Antibody Fv designs against a putative zinc-binding protein

The surface covered by the starting Fv centred on the last helix and tail of a putative zinc-binding protein from an Omnitrophica bacterium, and extended over a neighbouring strand to the N-terminal loop. No design was made or assayed, so all structures and outcomes here are computed.

Target: MPIGNGETLIFTCAGASHVGQAANQAGVQLMHQQDGSLFCLAALTAEIPEKTARTRAAGVLVAIDGCEDHCCRRALERAGFVPSVHVVATDIGILKKPDKPHMGEDVHRIVQKVQAGLHALVR

Starting Fv: VH: QVHLQQSGAELLRPGTSVKMSCKASGYTSALQVGGWTKQRPGHGLEWIGDILLSSPHTNYNEKFKGKATLTADKSSSTAYMQFSSLTSEDSAIYYCARGYLDKRTGENSEYWGQGTSVTVSS VL: DIILTQDELSNPVTSGESVSISCRSSKSLVTSNGKTKLNWFLQRPGQSPQLLIYLASKRFSGVSDRFSGSGSGTDFTLEISRVKAEDVGVYYCQQTLENPLTFGGGTKLEIK

Folding the sequences together gives this model.
């Protein structure tokens, strides 16, 4: 049994919009960079026991939303979880409907904002 | 118990660089922040910056930007600070600290290393 | 930068008595969610700083209940009851609200 191990679980908006896709891709990038584990939001709303238990045991919960609807955060809260870090792509100036989108730049900005949030959480 | 071990004392010439280390052992959470603080007689405690070991994401005191470079190795739980272009004003004791979000209590914790003495002779 | 001001103690303290150490901040240290980002440290002679109090009033693990922190906004107090020889050293407050993190100038505690 791990002692003192606090997982960081990352949940994202999976919407079809630019900002929803950027949120999801940021979650994938954070996982690849080992900043946390990308986790299934739908499993919590479906009340899957193993995944719910793992979420309850986590030390840090990250929610990444694309827009002001806050779908990811609201779904977590309905499942009984309050995110430790919440980032919304539109709050940091990423456009819902960019004329010439550059997904990589938007994803990078979201990743950096999540990292800053994690850093501040320990302070 | 968490223990922080810093690298040994350094005697250096002006204009050179130094890289100090700070290794943590004991129970650790998934989130760790390594901080660095300078102490000179008559100047109190002066924060240099900190680093989120997992990312890494860094914050620097503006006074030390370009001077200090913070890096980390998460697998060994070791934080590093490199100082460049040393002058006599860099002679000081440099402390590392490691902050945690404690999973068991949800409380913050912070431990300090023993300090690394740096002397820059002119 | 947030400036933290600590007063000097005017006289050495008698062992067994209580002492109060003040810290004043140039800016409120309360976050939007109500956390007060003020720490207290003790640096004993020849040793590194050690955390005593965080979030203005919470004792760090292993710290004696003779230490208590209080205050809100900009004015903070560290209270030490039944002062012992092991309490000798310099006490620092630190703010962690915003970069750069800053420390007070320190308050030296001596026992007569």
């Amino acid at each position: 049994m791990p002692i003192g191990n606090g997982e960081t679980l990352i949940f994202t908006c999976a919407g079809a919009s630019h900002v929803g896709q950027a949120a999801n891709q940021a979650g994938v990038q954070l996982m690849h960079q080992q900043d946390g584990s990308l986790f299934c939001l739908a499993a919590l709303t479906a009340e899957i026991p193993e995944k719910t238990a793992r979420t309850r045991a986590a030390g840090v919960l990250v929610a990444i939303d694309g827009c002001e609807d806050h779908c990811c955060r609201r779904a977590l809260e309905r499942a009984g979880f309050v995110p430790s870090v919440h980032v919304v792509a539109t709050d940091i100036g990423i456009l819902k409907k960019p004329d010439k989108p550059h997904m990589g730049e938007d994803v990078h900005r979201i990743v950096q904002k999540v990292q800053a949030g994690l850093h501040a959480l320990v302070r | 118990q968490v223990h922080l071990q810093q690298s040994g004392a350094e005697l250096l010439r002006p204009g050179t660089s130094v890289k100090m280390s700070c290794k943590a052992s004991g129970y650790t959470s998934a989130l760790q922040v390594g901080g660095w603080t300078k102490q000179r007689p008559g100047h109190g405690l002066e924060w240099i910056g900190d680093i989120l070991l997992s990312s890494p994401h860094t914050n620097y005191n503006e006074k030390f930007k370009g001077k200090a470079t913070l890096t980390a190795d998460k697998s060994s739980s070791t934080a590093y600070m490199q100082f460049s272009s040393l002058t006599s004003e860099d002679s000081a004791i440099y402390y590392c600290a490691r902050g945690y979000l404690d999973k068991r209590t949800g409380e913050n914790s912070e431990y300090w290393g023993q300090g690394t003495s740096v002397t820059v002779s002119s | 930068d947030i400036i933290l001001t600590q007063d000097e103690l005017s006289n050495p303290v008698t062992s067994g008595e209580s002492v109060s150490i003040s810290c004043r901040s140039s800016k409120s240290l309360v976050t939007s969610n109500g956390k007060t980002k003020l720490n207290w440290f003790l640096q004993r002679p020849g040793q590194s700083p050690q955390l005593l109090i965080y979030l203005a009033s919470k004792r760090f693990s292993g710290v004696s209940d003779r230490f208590s922190g209080s205050g809100s906004g900009t004015d903070f107090t560290l209270e030490i009851s039944r002062v012992k020889a092991e309490d000798v050293g310099v006490y620092y407050c630190q703010q962690t609200l915003e970069n750069p993190l800053t420390f007070g100038g320190g308050t030296k505690l001596e026992i007569k």

Numbering is sequential along each chain and follows no antibody scheme. In the starting model, heavy L31, V33, L52 and L101 covered a hydrophobic patch formed by target V60, L118, L121 and V122. Heavy D50, H57 and N59 hydrogen-bonded to target H119, while heavy D50 and light K37, N99 and L101 held target R123. Each mutant was built on and compared with the parent, the best design at that point.

1. Heavy S29->T/S55->K was predicted to bind the target less strongly than the parent. In CDR-H2, heavy S55 had hydrogen-bonded to target D35 and rested against Q115. The lysine lay against target Q33 instead, and heavy L52 lost contact with target L118. Heavy position 29 stayed marginal, so the long lysine seemed the likelier cause.

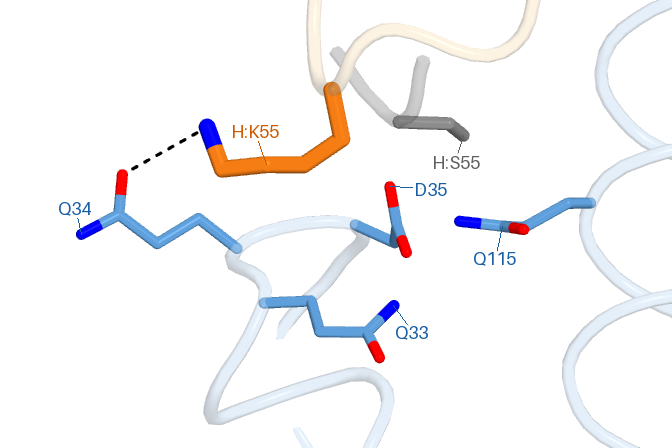
Heavy S55->K, with the old side chain gray, the new one orange, and target Q33, Q34, D35 and Q115 blue. Only one of the repeated predictions is pictured each time, with dashes for its possible hydrogen bonds; the description keeps to bonds found in a majority of the models.

2. Heavy L52->Y/light K37->D was dropped, with far worse predicted binding. Heavy L52 had sat against target L118 and H119, and light K37 had hydrogen-bonded to the target R123 backbone. The mutant could not be placed reliably, leaving its contacts unknown. Crowding by tyrosine and repulsion between aspartate and the target's terminal carboxylate were both plausible.

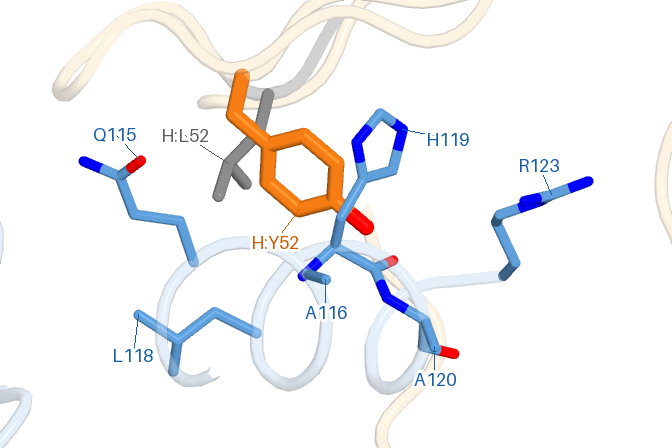
Heavy L52->Y, laid onto the parent's pose beside target L118 and H119.

3. Heavy L52->Y/Y100->R was expected to weaken binding greatly. Again no dependable complex emerged. Heavy Y100, in CDR-H3, had only grazed target V122. The shared tyrosine substitution suggested limited room against the helix, although it was never tried alone.

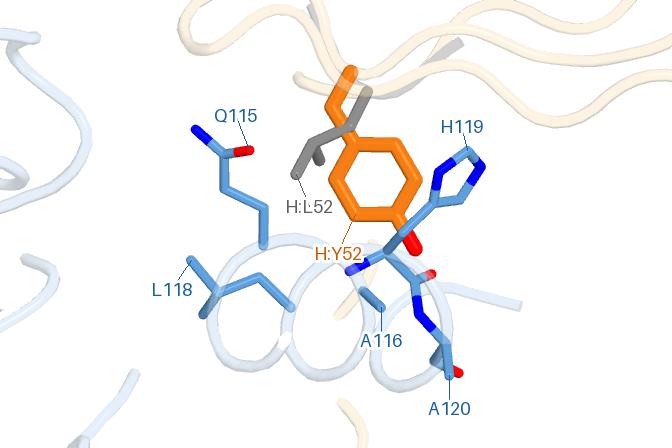
Heavy L52->Y, superposed on the parent's pose near target Q115, L118 and H119.

4. Heavy A30->T/L101->Y bound more strongly than the parent in the prediction, and both substitutions were carried forward. Heavy Y101 covered target L121 and V122, where leucine had covered L121, while heavy T30 remained at the fringe. Nearby, heavy K103 gained a main-chain hydrogen bond with target G59 and contact with L61, and heavy R104 bonded to the target A57 backbone. The larger ring may have helped seat CDR-H3.

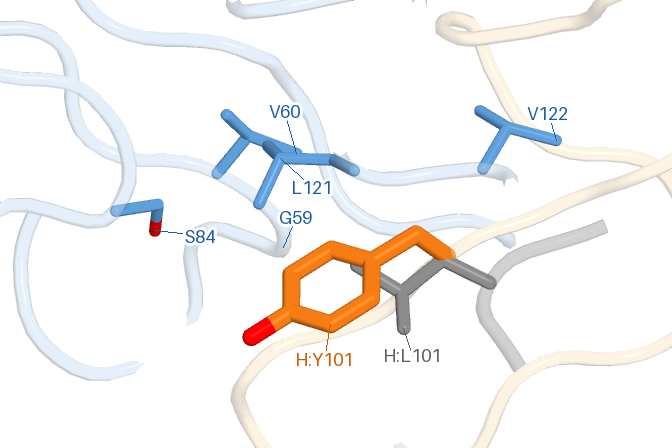
Heavy L101->Y beside target V60, L121 and V122.

5. Heavy T28->I/R104->I was discarded, as its modelled binding was worse. Heavy T28 gave up hydrogen bonds to target N5 for nonpolar contact with I3. Heavy R104 had bonded to the backbone of target I3 and A57, whereas isoleucine merely leaned on A57. Both sites appeared to suit side chains able to form hydrogen bonds.

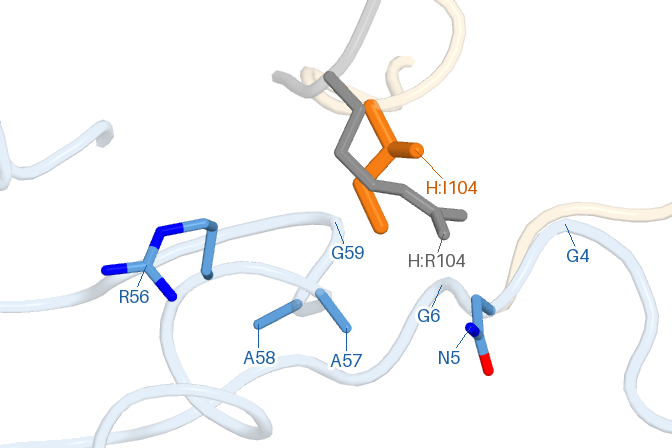
Heavy R104->I near target G4, A57 and A58.

6. Heavy D50->G/S55->A was expected to weaken binding sharply. It removed the carboxylate that paired with target R123 and the hydroxyl beside target Q115. No trustworthy pose was obtained, so blaming the lost salt bridge remained an inference.

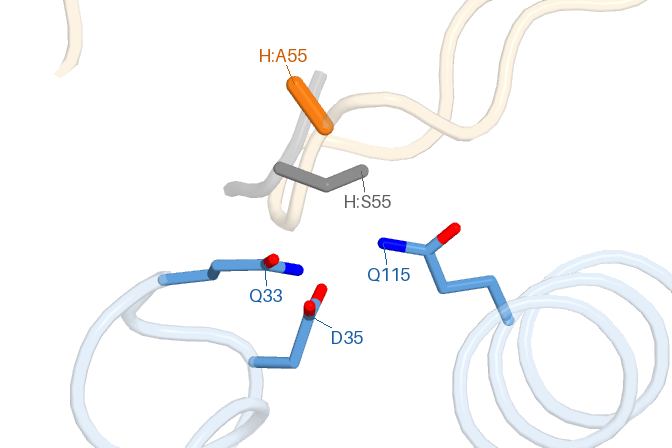
Heavy S55->A, laid onto the parent's pose near target Q33, D35 and Q115.

7. Heavy S29->T/N108->F was computed to bind less strongly than the parent. Heavy N108, in CDR-H3, had hydrogen-bonded to the backbone of target L121 and V122, and phenylalanine replaced this with packing against V122 and R123. Heavy position 29 slipped off target N5, and heavy H57 lost its packing on target H119. Added bulk at either site may have disturbed the fit.

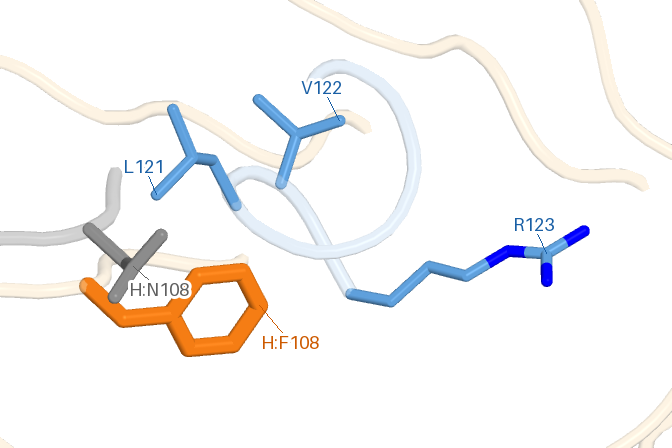
Heavy N108->F beside target L121, V122 and R123.

8. Heavy G99->M/K103->R was a keeper, with better predicted binding. Methionine packed against target V122, which glycine had hardly reached, although heavy L31 lost that contact. Arginine kept the lysine's bonds to the backbone of target R56, A58 and G59, added one to T55 and touched V60. Light K37 also settled against target R123. Filling a hydrophobic gap and offering more donors to backbone carbonyls could both have helped.

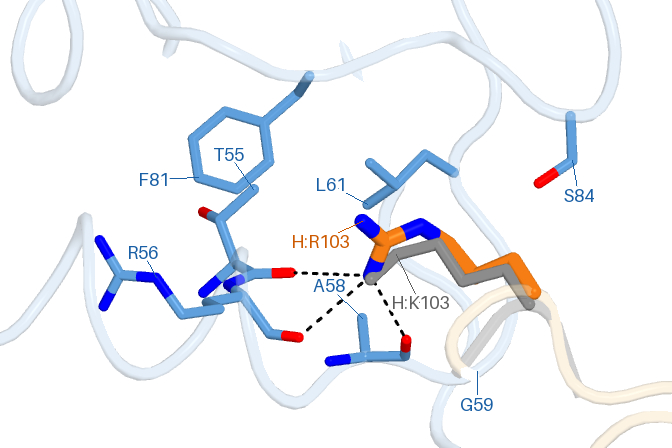
Heavy K103->R among target T55, R56, A58, G59 and L61.

9. Heavy Y101->L/R104->K was expected to weaken binding. Leucine still reached target L121, along with V122, but lysine kept none of the arginine's hold on target A57 and A58. Heavy R103 also lost its bond to target T55, and heavy M99 left target V122. Positive charge alone seemed insufficient at heavy position 104, though losing the tyrosine may have contributed.

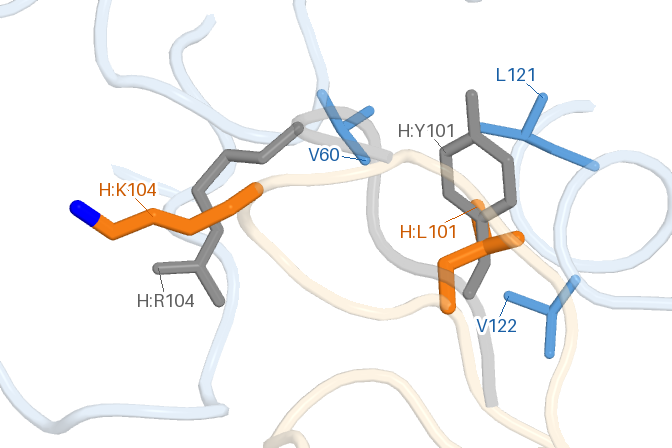
Heavy Y101->L/R104->K, with the parent laid onto the new pose near target V60, L121 and V122.

10. Heavy D50->H/I51->D was predicted to bind far less strongly than the parent. Heavy D50 had engaged both target H119 and R123, while heavy I51 only brushed H119. The mutant gave no reliable pose. Histidine presumably forfeited the salt bridge, and a charge in place of isoleucine may have unsettled CDR-H2.

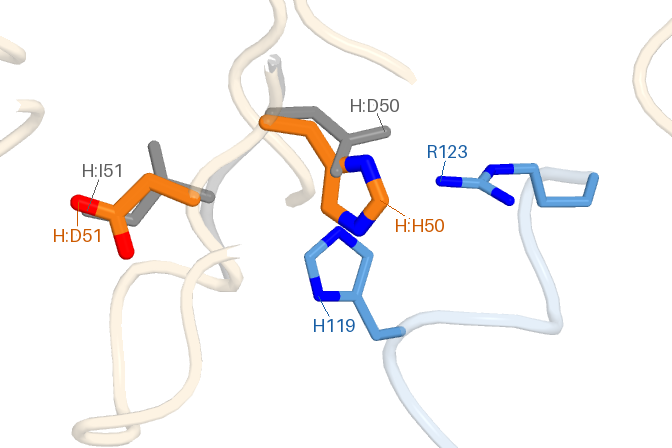
Heavy D50->H/I51->D, laid onto the parent's pose beside target H119 and R123.

11. Heavy S29->A/N108->S brought no clear gain or loss in predicted binding, and the parent stayed. Heavy S108 lost the asparagine's bonds to the backbone of target L121 and V122. Meanwhile heavy A29 moved against target G6, with which heavy T30 gained a main-chain bond. Either the effects cancelled or neither mattered much.

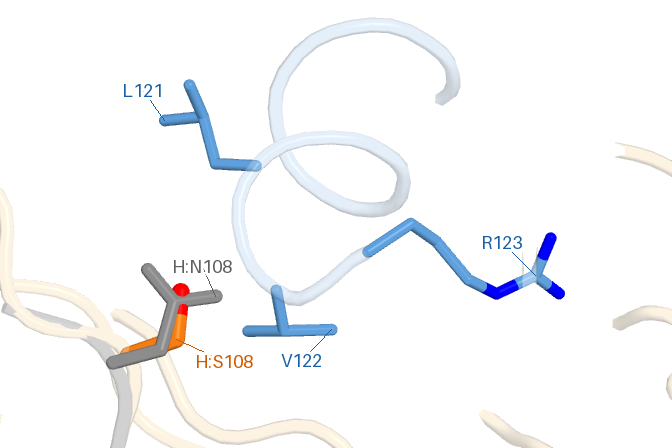
Heavy N108->S beside target L121, V122 and R123.

12. Heavy S55->A/N59->R was expected to reduce binding. Alanine still touched target Q115, and arginine kept the hydrogen bond to target H119 while adding packing. However, target R123 lost its bond to light N99 and its packing with light K37. A bulky cation nearby may have disturbed that tail residue, though the missing serine hydroxyl could also have counted.

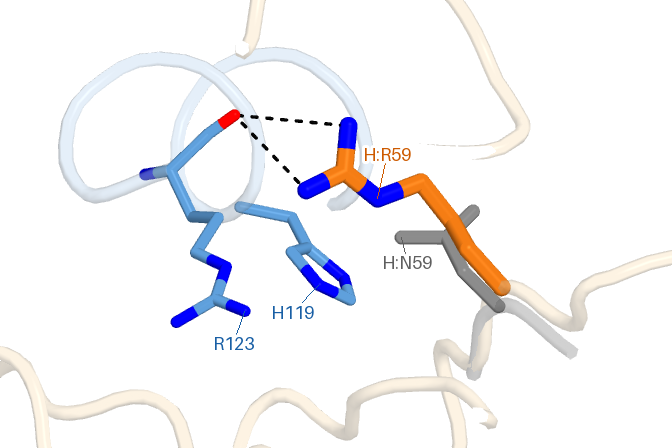
Heavy N59->R beside target H119 and R123.

13. Heavy Y27->A/light L101->F bound less strongly than the parent in the model. Alanine abandoned the tyrosine's contact with target G4. Light F101 lay against target R123 as leucine had, but heavy D50 and N59 lost their hydrogen bonds to target H119, and light K37 lost its bond to target R123. The ring may have crowded this polar cluster while CDR-H1 lost support.

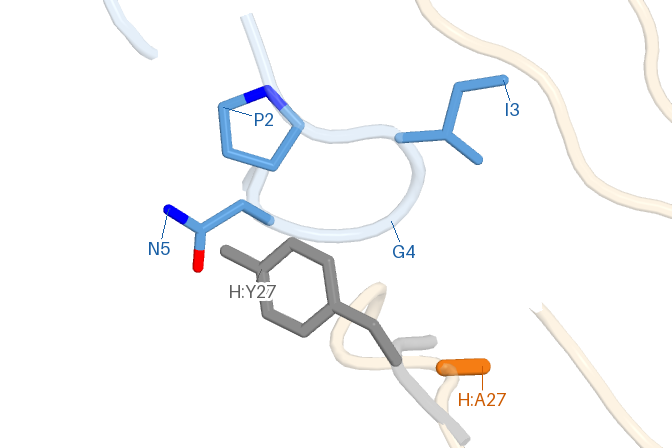
Heavy Y27->A near target P2, I3, G4 and N5.

14. Heavy V33->T/S55->R was dropped, as computed binding was far worse. Threonine kept the valine's contacts with target H119 and V122 and even bonded to the V122 backbone, though heavy N108 lost its own bond there. Arginine, like the earlier lysine, swung from target Q115 to Q33. Heavy L52 left target Q115, and heavy S54 stopped packing on target D35. A displaced CDR-H2 was plausible, but the contacts did not fully explain so large a loss.

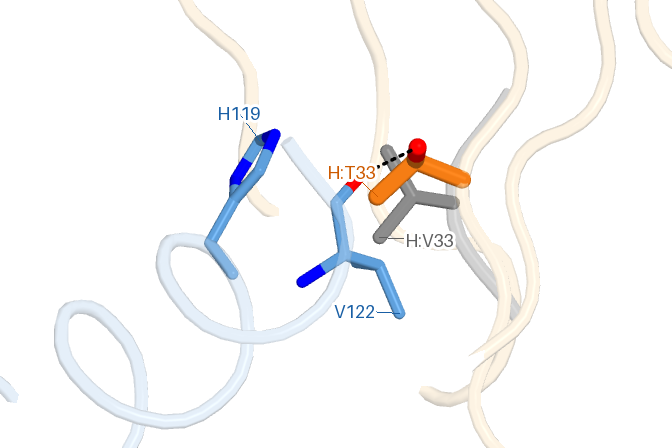
Heavy V33->T beside target H119 and V122.

15. Heavy S29->G/S54->N was expected to improve binding, and it became the parent. Heavy N54 bonded to the target Q34 backbone, replacing the serine's bond to target D35. Heavy G29 made little contact itself, but heavy T28 and T30 gained main-chain bonds with target I3 and G6, respectively. Some CDR-H2 packing on target Q115 and H119 was lost. Glycine may have let CDR-H1 align with the N-terminal loop, although its share could not be separated from the asparagine's.

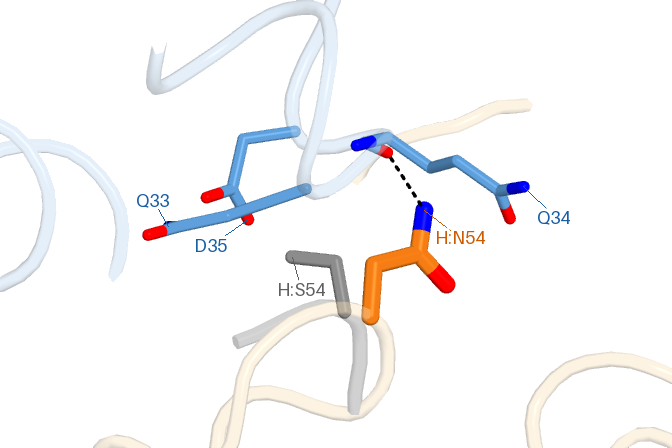
Heavy S54->N beside target Q33, Q34 and D35.

16. Heavy Y101->M/light K37->E was predicted to bind far less strongly than the parent. Methionine covered target L121 and V122 but lacked the tyrosine's main-chain bond to target N5, and CDR-H1 lost bonds to target I3, N5 and G6. Glutamate let go of target R123 altogether. Both acids tried at light position 37 accompanied large losses, consistent with repulsion from the chain terminus, though neither was tried alone.

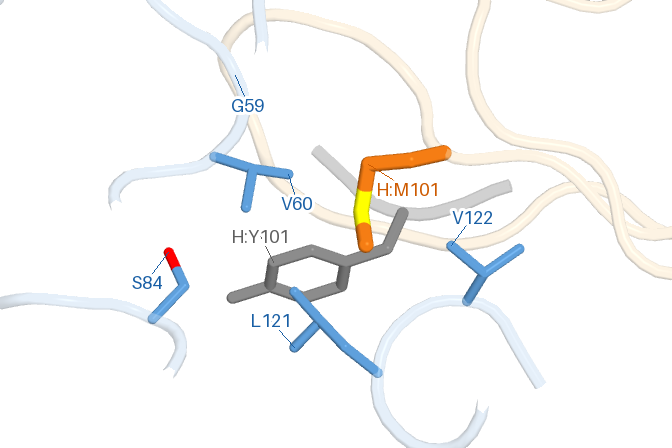
Heavy Y101->M beside target V60, L121 and V122.

The best design overall was mutant 15, which carried heavy S29->G/A30->T/S54->N/G99->M/L101->Y/K103->R and an unchanged light chain. It was predicted to bind far better than the start, and its interface was modelled with confidence.

Final Fv: VH: QVHLQQSGAELLRPGTSVKMSCKASGYTGTLQVGGWTKQRPGHGLEWIGDILLNSPHTNYNEKFKGKATLTADKSSSTAYMQFSSLTSEDSAIYYCARMYYDRRTGENSEYWGQGTSVTVSS VL: DIILTQDELSNPVTSGESVSISCRSSKSLVTSNGKTKLNWFLQRPGQSPQLLIYLASKRFSGVSDRFSGSGSGTDFTLEISRVKAEDVGVYYCQQTLENPLTFGGGTKLEIK

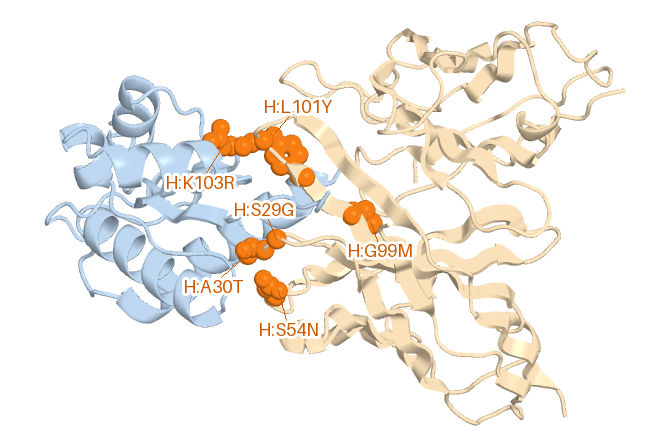
The final complex, with the target pale blue, the binder pale orange and the side chains that differ from the start as orange spheres.

Because substitutions came in pairs, the preferences of single positions remained inferences. On the target's hydrophobic patch, the predictions favored aliphatic side chains at heavy 31, 33, 52 and 99, with tyrosine at heavy 101. Around target H119 and R123, they favored the original arrangement of acidic heavy D50, polar heavy H57 and N59, basic light K37, polar light N99 and aliphatic light L101.

The predicted gains came largely with new hydrogen bonds to exposed target backbone. Arginines at heavy 103 and 104 suited the stretch from target T55 to G59, and asparagine at heavy 54 reached target Q34. Aromatic heavy Y27, polar T28 and T30, and flexible G29 suited the N-terminal loop.

The predictions disfavored mutants that removed the acid at heavy 50, put an acid at light 37, or replaced heavy S55, Y101 or R104. They also went against extra bulk at heavy 52, 59 or 108 or at light 101, where the Fv already fitted closely around the target's last helix and tail.